Student: Which surface of the target does this binder cover?

Tutor: The target is DWA2, a WD repeat-containing protein from Arabidopsis thaliana. The binder, a nanobody, covers a patch of strands and loops where aromatic and charged side chains mingle. All structures and binding effects here are computed predictions, not experimental measurements.

Student: The target sequence is: MQGGSSGIGYGLKYQARCISDVKADRDHTSFLTGTLSLKEENEVHLLRLSSGGSELLCEGLFSHPNEIWDLASSPFDQRIFSTVFSTGDSYGAAIWQIPEPYGQSNSSTLECVASLDAHVGKINCVLWCPSGNSDKLISMDEQNLVFWSLDSSKKSAEVLSKESAGMRHSLSGGAWNPHDVNSVAATSESSIQFWDLRTMKKNNSIERAHVRNVDYNLKREHILVSADDESGIHLWDLRKTKFPVQELPGHTHWTWAVRCNPEYEELILSVGTDSAVNLWFASASSEHKTSESPVEASRQRVNPLLNSYTDYEDSVYGLAWSSREPWIFASLSYDGRVVIESVKPFLPRR

The starting nanobody, numbered sequentially rather than by an antibody scheme, is: QLQLVESGGGLVQAGGSLRLSCTASGRTYEMGWFRQGPGKEREFVAQINASGGSTHYADSVKGRFTISRDNAKNTLYLQMNSLKSEDTAVYYCAAQGWTHGLDYWGKGTRVTVSS

In silico complex, binder last:
Amino acid sequence: MQGGSSGIGYGLKYQARCISDVKADRDHTSFLTGTLSLKEENEVHLLRLSSGGSELLCEGLFSHPNEIWDLASSPFDQRIFSTVFSTGDSYGAAIWQIPEPYGQSNSSTLECVASLDAHVGKINCVLWCPSGNSDKLISMDEQNLVFWSLDSSKKSAEVLSKESAGMRHSLSGGAWNPHDVNSVAATSESSIQFWDLRTMKKNNSIERAHVRNVDYNLKREHILVSADDESGIHLWDLRKTKFPVQELPGHTHWTWAVRCNPEYEELILSVGTDSAVNLWFASASSEHKTSESPVEASRQRVNPLLNSYTDYEDSVYGLAWSSREPWIFASLSYDGRVVIESVKPFLPRR
Amino acid sequence: QLQLVESGGGLVQAGGSLRLSCTASGRTYEMGWFRQGPGKEREFVAQINASGGSTHYADSVKGRFTISRDNAKNTLYLQMNSLKSEDTAVYYCAAQGWTHGLDYWGKGTRVTVSS
Repeated sequence: MQGGSSGIGYGLKYQARCISDVKADRDHTSFLTGTLSLKEENEVHLLRLSSGGSELLCEGLFSHPNEIWDLASSPFDQRIFSTVFSTGDSYGAAIWQIPEPYGQSNSSTLECVASLDAHVGKINCVLWCPSGNSDKLISMDEQNLVFWSLDSSKKSAEVLSKESAGMRHSLSGGAWNPHDVNSVAATSESSIQFWDLRTMKKNNSIERAHVRNVDYNLKREHILVSADDESGIHLWDLRKTKFPVQELPGHTHWTWAVRCNPEYEELILSVGTDSAVNLWFASASSEHKTSESPVEASRQRVNPLLNSYTDYEDSVYGLAWSSREPWIFASLSYDGRVVIESVKPFLPRR
Repeated sequence: QLQLVESGGGLVQAGGSLRLSCTASGRTYEMGWFRQGPGKEREFVAQINASGGSTHYADSVKGRFTISRDNAKNTLYLQMNSLKSEDTAVYYCAAQGWTHGLDYWGKGTRVTVSS
């Protein structure tokens, strides 16, 4: 156990880069995470927070053939998730099914539901449609977006559309707009691109170098949060993208990921290569539409940092809020340490 | 095109020391050292995170080798102490670029440990 932390820990045996909330698990607060072992066959762990909230239990341990660089649980089926993984000299992605019975401490063979094999380049991420059609996915390689329809019963994925992002875009990730299922943000070395899935065309962009990660606010329809290597964390009102509406300092090294809280619209978490997790309060964008006096507020330097969790020994790459218990989050550092924390002390009063 | 260039290899007697360097032509994230001995498969030696704050080592080199980096110079180092004949290998620098994976590799630098 790391000294001074009140968080609940769980150790993977190998290095790791990714963790995902199992949103579709209605019964438990659960997470999926996977390993990045160079020597050994890799593993996917299904972790459940105990009913007393005192420990993380491994409810499933599954072999995965390759190094796992990204992992995402289906928002609609607790047994379904995607991985992005190495394939020798490139990267692939596949959709997996956890065998029955779900959630019993068993080791079993994962069933490959589909391979996402419409890419020439290295796949960097898979995004699940957050609402509406549970069978829709986006996968991205460095230059292309592919829009898929998944049929789990037929164990197949069909390409609906495929489009190039342009000449010199190294797409690295993105987020699906929960307020408009036809809209996807894609990150690259030079910009945040906004794609309309009905036309498969880029209809807007924010020019900004080295944007690593973005997330949409689930409660504030037009708010996007971005993390970049140069200047930390920015909040954007997508109706007026010339300037950010708020800037947060981020981390003392690169800010790797940001996550908006699914219930508390002012709360943002970030993780970084400085081995820290930071909890932010972002109030300015939600209030500039009110009749409050922003002139007086703009004269004060309000510290938006609510808490910093620094009891990590490696870069923190993984970050997920629990949708079931939105005051709970999981973090994952590269040395394979998963930590569960509660932000209840920082919640707004009701 | 991210390029990695190793240097510092050479002939050294058992029990001796060498310091390897690897200079990157641009921004790198995770970096590491790998080696391939005569007739052997390439193996992991050491890895360092993007900030330089965390390191990992193969069991065969723990306590003898130290990985470090200078991000201002885009340079990775491997300090090798108490060298053994089984450390004889071509040593490769590897780095993660903007996207996933250790995709960028140097051409290697040869280390020969003689008795």

Each mutation is made on the template, the best design so far. Does the Q47->K design hold onto the target as well as the start?

Tutor: No, it is predicted to hold on less well. Binder Q47 lies against target Y334 and hydrogen-bonds to it. Lysine keeps both contacts and adds a hydrogen bond to target Q15, but finds no acidic partner, so its charge may go uncompensated. The start remains the template.

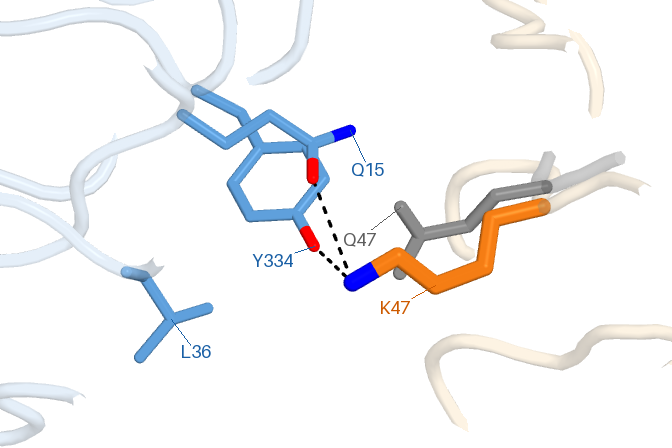
Q47->K beside target Q15, L36 and Y334, with the old side chain gray, the new one orange and target residues blue. Only one of the repeated predictions is pictured each time, with dashes for its possible hydrogen bonds; only those that persist from model to model count as bonds in the text.

Student: Is D103->V harmful or helpful to the complex?

Tutor: Very harmful, in the prediction. Binder D103 hydrogen-bonds to target Y91 and forms a salt bridge with target K122. Valine can do neither, which probably explains the loss, though this design has no reliable pose to inspect.

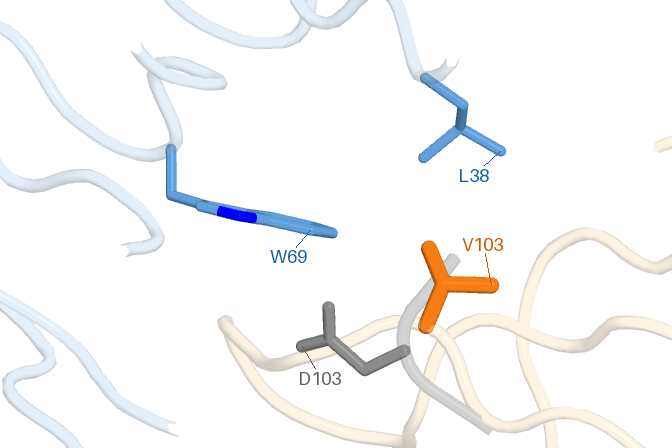
D103->V near target L38 and W69, with the old binder laid onto the new pose.

Student: Is binding gained or reduced with R27->Q?

Tutor: Predicted binding is greatly reduced. Binder R27 forms salt bridges with target D229 and E230 and rests against target H210 and W254, all in loops. Glutamine is shorter and neutral, so it presumably serves this acidic patch poorly. Where the mutated binder sits is uncertain.

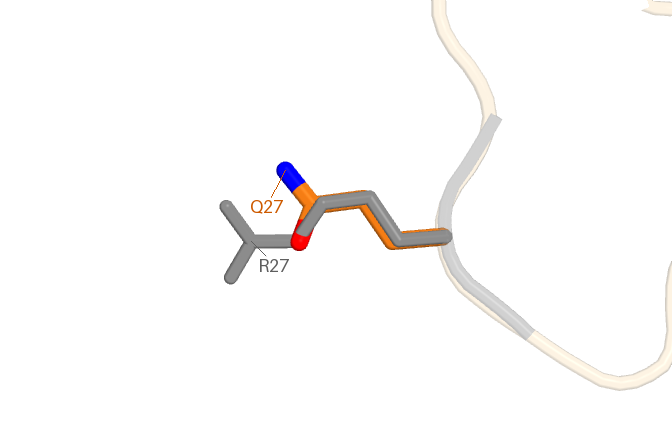
R27->Q, with the old binder laid onto the new pose and no target residue close enough to draw.

Student: Does the Q47->R design gain or lose affinity compared with the template?

Tutor: It gains a great deal of predicted affinity and becomes the template. Arginine gives up the hydrogen bond to target Y334 but still leans on that ring, and it forms a salt bridge with target D314. Lysine makes no such bridge, so arginine's reach and broad charged tip seem to matter more than charge alone.

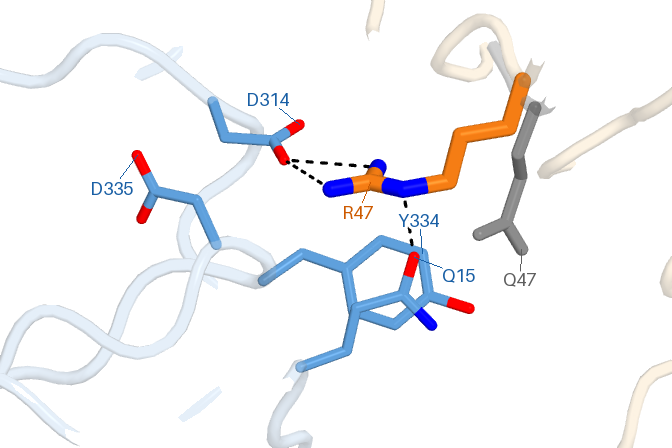
Q47->R with target Q15, D314, Y334 and D335.

Student: On this new template, does R27->Q tighten or loosen the modelled complex?

Tutor: It loosens the modelled complex severely. Binder R27 still pairs with target D229 and E230 in the template, and with glutamine the binder again cannot be placed with confidence. Binder R47 apparently cannot make up for the loss.

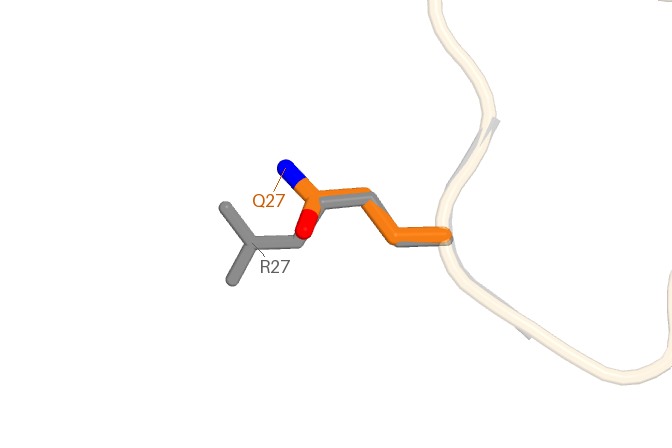
R27->Q, with the old binder superimposed on the new pose and no target residue near enough to show.

Student: Does the W98->H design hold on as well as the template?

Tutor: No, its predicted hold is far weaker. Binder W98 spreads across target S170, S172, S188, E189, H210, V211 and R212, and hydrogen-bonds to the backbone of that S170. Histidine yields no trustworthy pose; its smaller ring probably cannot fill this space.

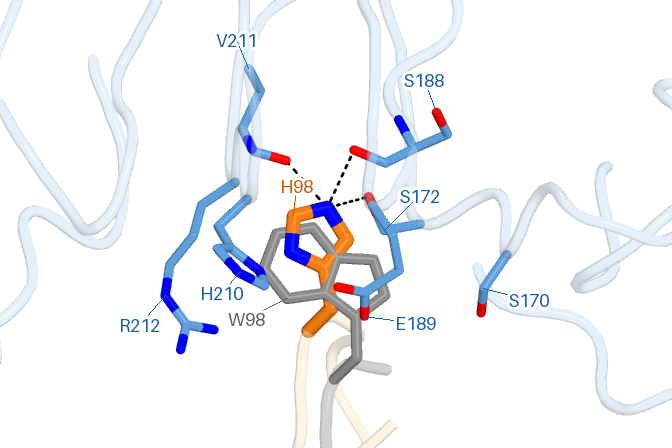
W98->H among target S170, S172, S188, E189, H210, V211 and R212.

Student: Does Q96->E harm or help the complex?

Tutor: It is predicted to help, and E96 joins R47 in the template. The hydrogen bond from binder Q96 to target R17 becomes a salt bridge. Glutamate has nearly the same shape as glutamine, so the complementary charge is the likely cause. Elsewhere, binder D103 regains a salt bridge with target K122 that is missing from the Q47->R design.

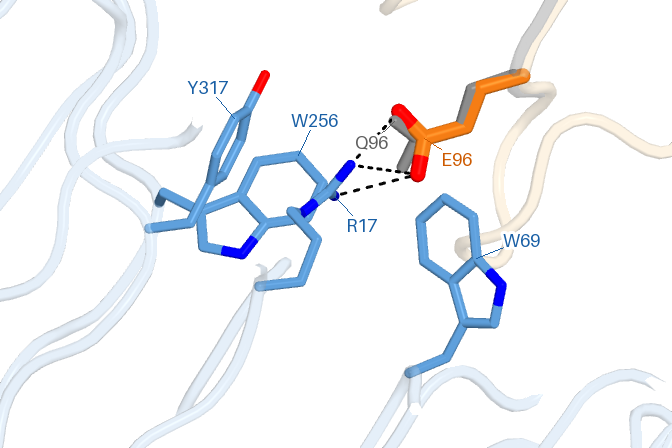
Q96->E with target R17, W69, W256 and Y317.

Student: With S54->T, is binding gained or reduced?

Tutor: Neither; predicted binding is about the same. Binder S54 hydrogen-bonds to the backbone of target E313 and touches target D314. Threonine touches both and hydrogen-bonds to D314 instead. This looks like an even trade, and the template keeps serine.

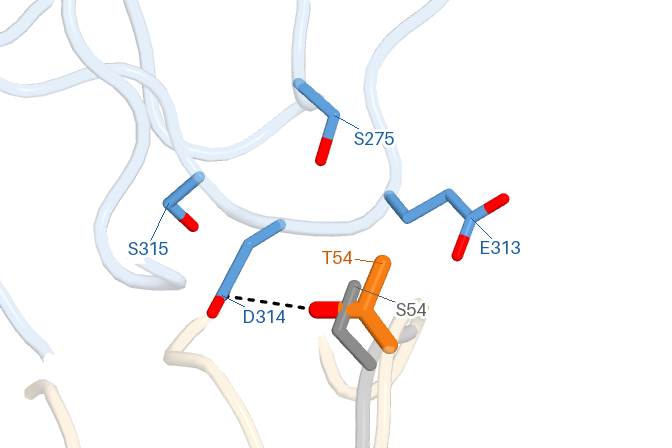
S54->T with target S275, E313, D314 and S315.

Student: Explain whether the R47->L design gains or loses affinity.

Tutor: It loses a large amount of predicted affinity. Leucine still meets target Y334, but arginine's salt bridge with target D314 and its contact with target Q15 are gone. That supports the inference that the charge pair makes arginine valuable here.

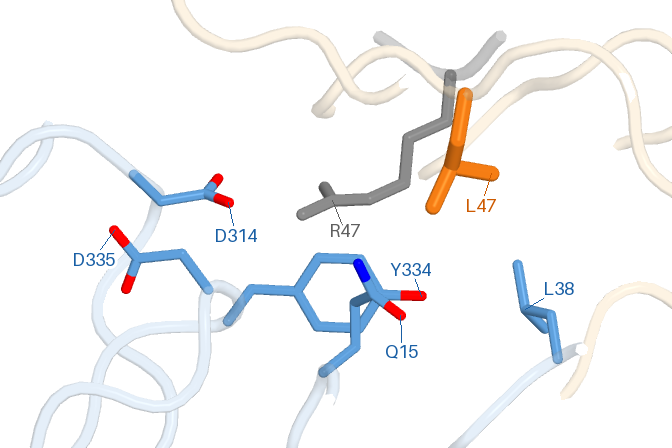
R47->L with target Q15, L38, D314, Y334 and D335.

Student: In the model, does A50->S tighten or loosen the complex?

Tutor: It loosens the modelled complex. Binder A50 nestles against target W254 and T273, and serine does too, so those contacts don't explain the result. A hydroxyl may be costly to bury without a partner. Elsewhere, binder W98 loses touch with target S170, although it gains a hydrogen bond to target S172.

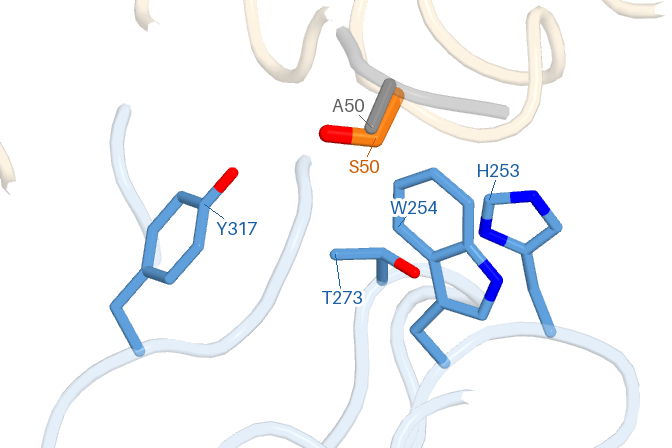
A50->S with target H253, W254, T273 and Y317.

Student: Does the A50->P design still hold on as well as the template?

Tutor: Yes, and it is predicted to hold even better, so P50 is carried forward. Proline meets the same target W254 and T273 as alanine, leaving the reason open. Its nonpolar ring may fit more snugly against the tryptophan, or it may stiffen the binder's loop in a useful shape.

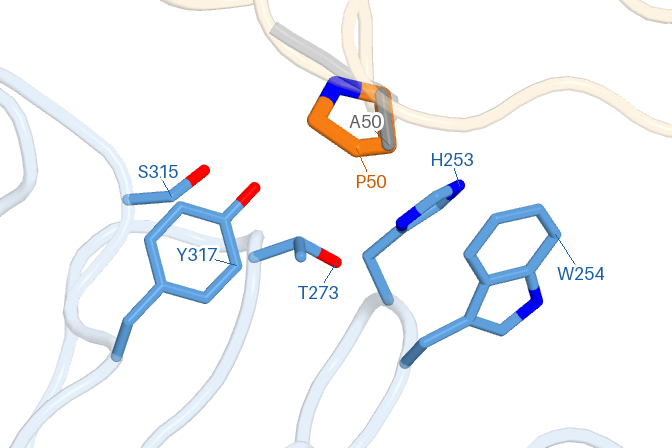
A50->P with target H253, W254, T273, S315 and Y317.

Student: Is G101->Y harmful or helpful?

Tutor: Neither; it is predicted to be roughly neutral, and glycine stays. Binder G101 only grazes target W69 and K122. Tyrosine lies against both, reaches target S86 and Y91, and hydrogen-bonds to the backbone of target I123. However, binder T99 loses its hydrogen bonds to target K122 and E142, which may cancel the benefit.

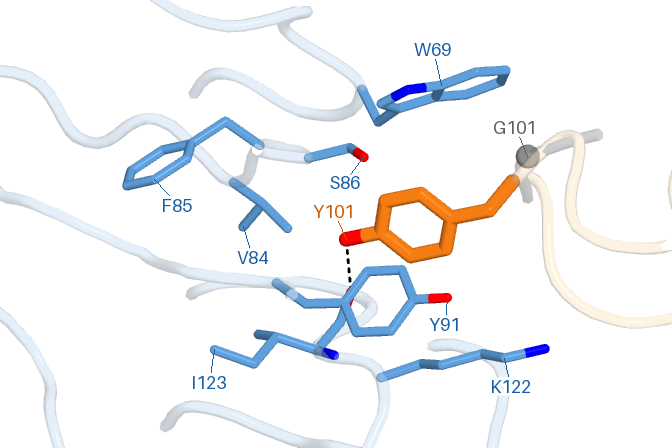
G101->Y with target W69, V84, F85, S86, Y91, K122 and I123.

Student: Is binding gained or reduced with H100->D?

Tutor: It is sharply reduced in the prediction. Binder H100 fits against target W69, K122 and N124 and hydrogen-bonds to the backbone of target I123. Aspartate makes only a hydrogen bond to target Y91. The pose also shifts, and binder R27 loses its salt bridge with target E230. A small acid seems a poor substitute for the ring.

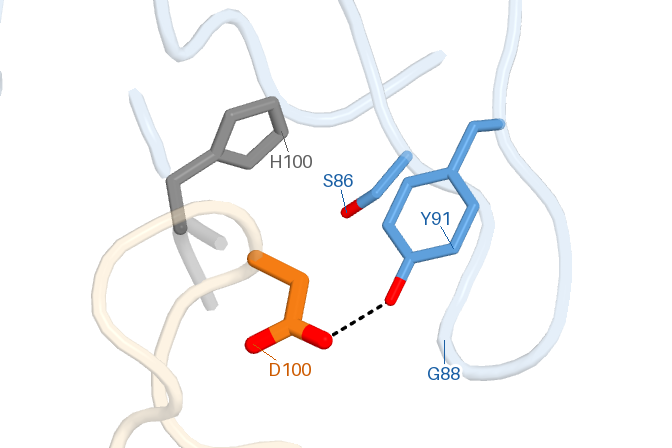
H100->D near target S86, G88 and Y91, with the old binder laid onto the new pose.

Student: Does the R27->Y design gain or lose affinity against the template?

Tutor: It loses a little predicted affinity. Tyrosine keeps arginine's packing against target H210 and W254, but offers a hydrogen bond to target D229 in place of the salt bridges. Glutamine fares far worse, which suggests that bulk against these rings matters alongside charge.

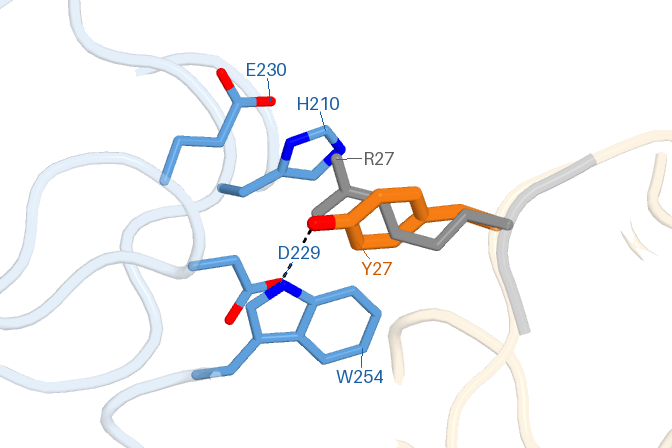
R27->Y with target H210, D229, E230 and W254.

Student: Which design ranks best overall?

Tutor: Q47->R/A50->P/Q96->E, which has a confidently modelled interface and is predicted to bind far better than the start. Its sequence is: QLQLVESGGGLVQAGGSLRLSCTASGRTYEMGWFRQGPGKEREFVARINPSGGSTHYADSVKGRFTISRDNAKNTLYLQMNSLKSEDTAVYYCAAEGWTHGLDYWGKGTRVTVSS

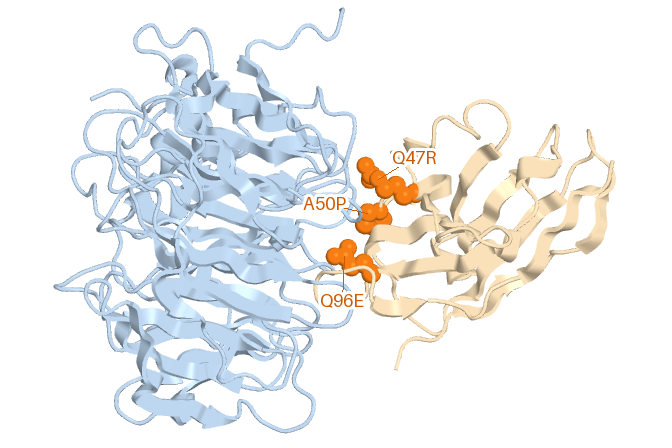
The whole final complex, with the target pale blue, the binder pale orange and the side chains that differ from the start as orange spheres.

Student: What does this target want from a binder?

Tutor: The predictions favor charges that reach their partners: binder R27 at target D229 and E230, binder R47 at target D314, binder E96 at target R17, and binder D103 at target K122. They also favor rings, with binder W98 filling the space around target H210 and R212, binder H100 against target W69, and binder P50 against target W254.

Threonine at binder position 54 and tyrosine at 101 are tolerated without predicted gain, so extra contacts alone are not enough. The predictions argue against lysine or leucine at binder position 47, serine at 50, and shrinking the side chain at 98 or 100. They also disfavor replacing the charges at 27 or 103 with glutamine or valine, respectively.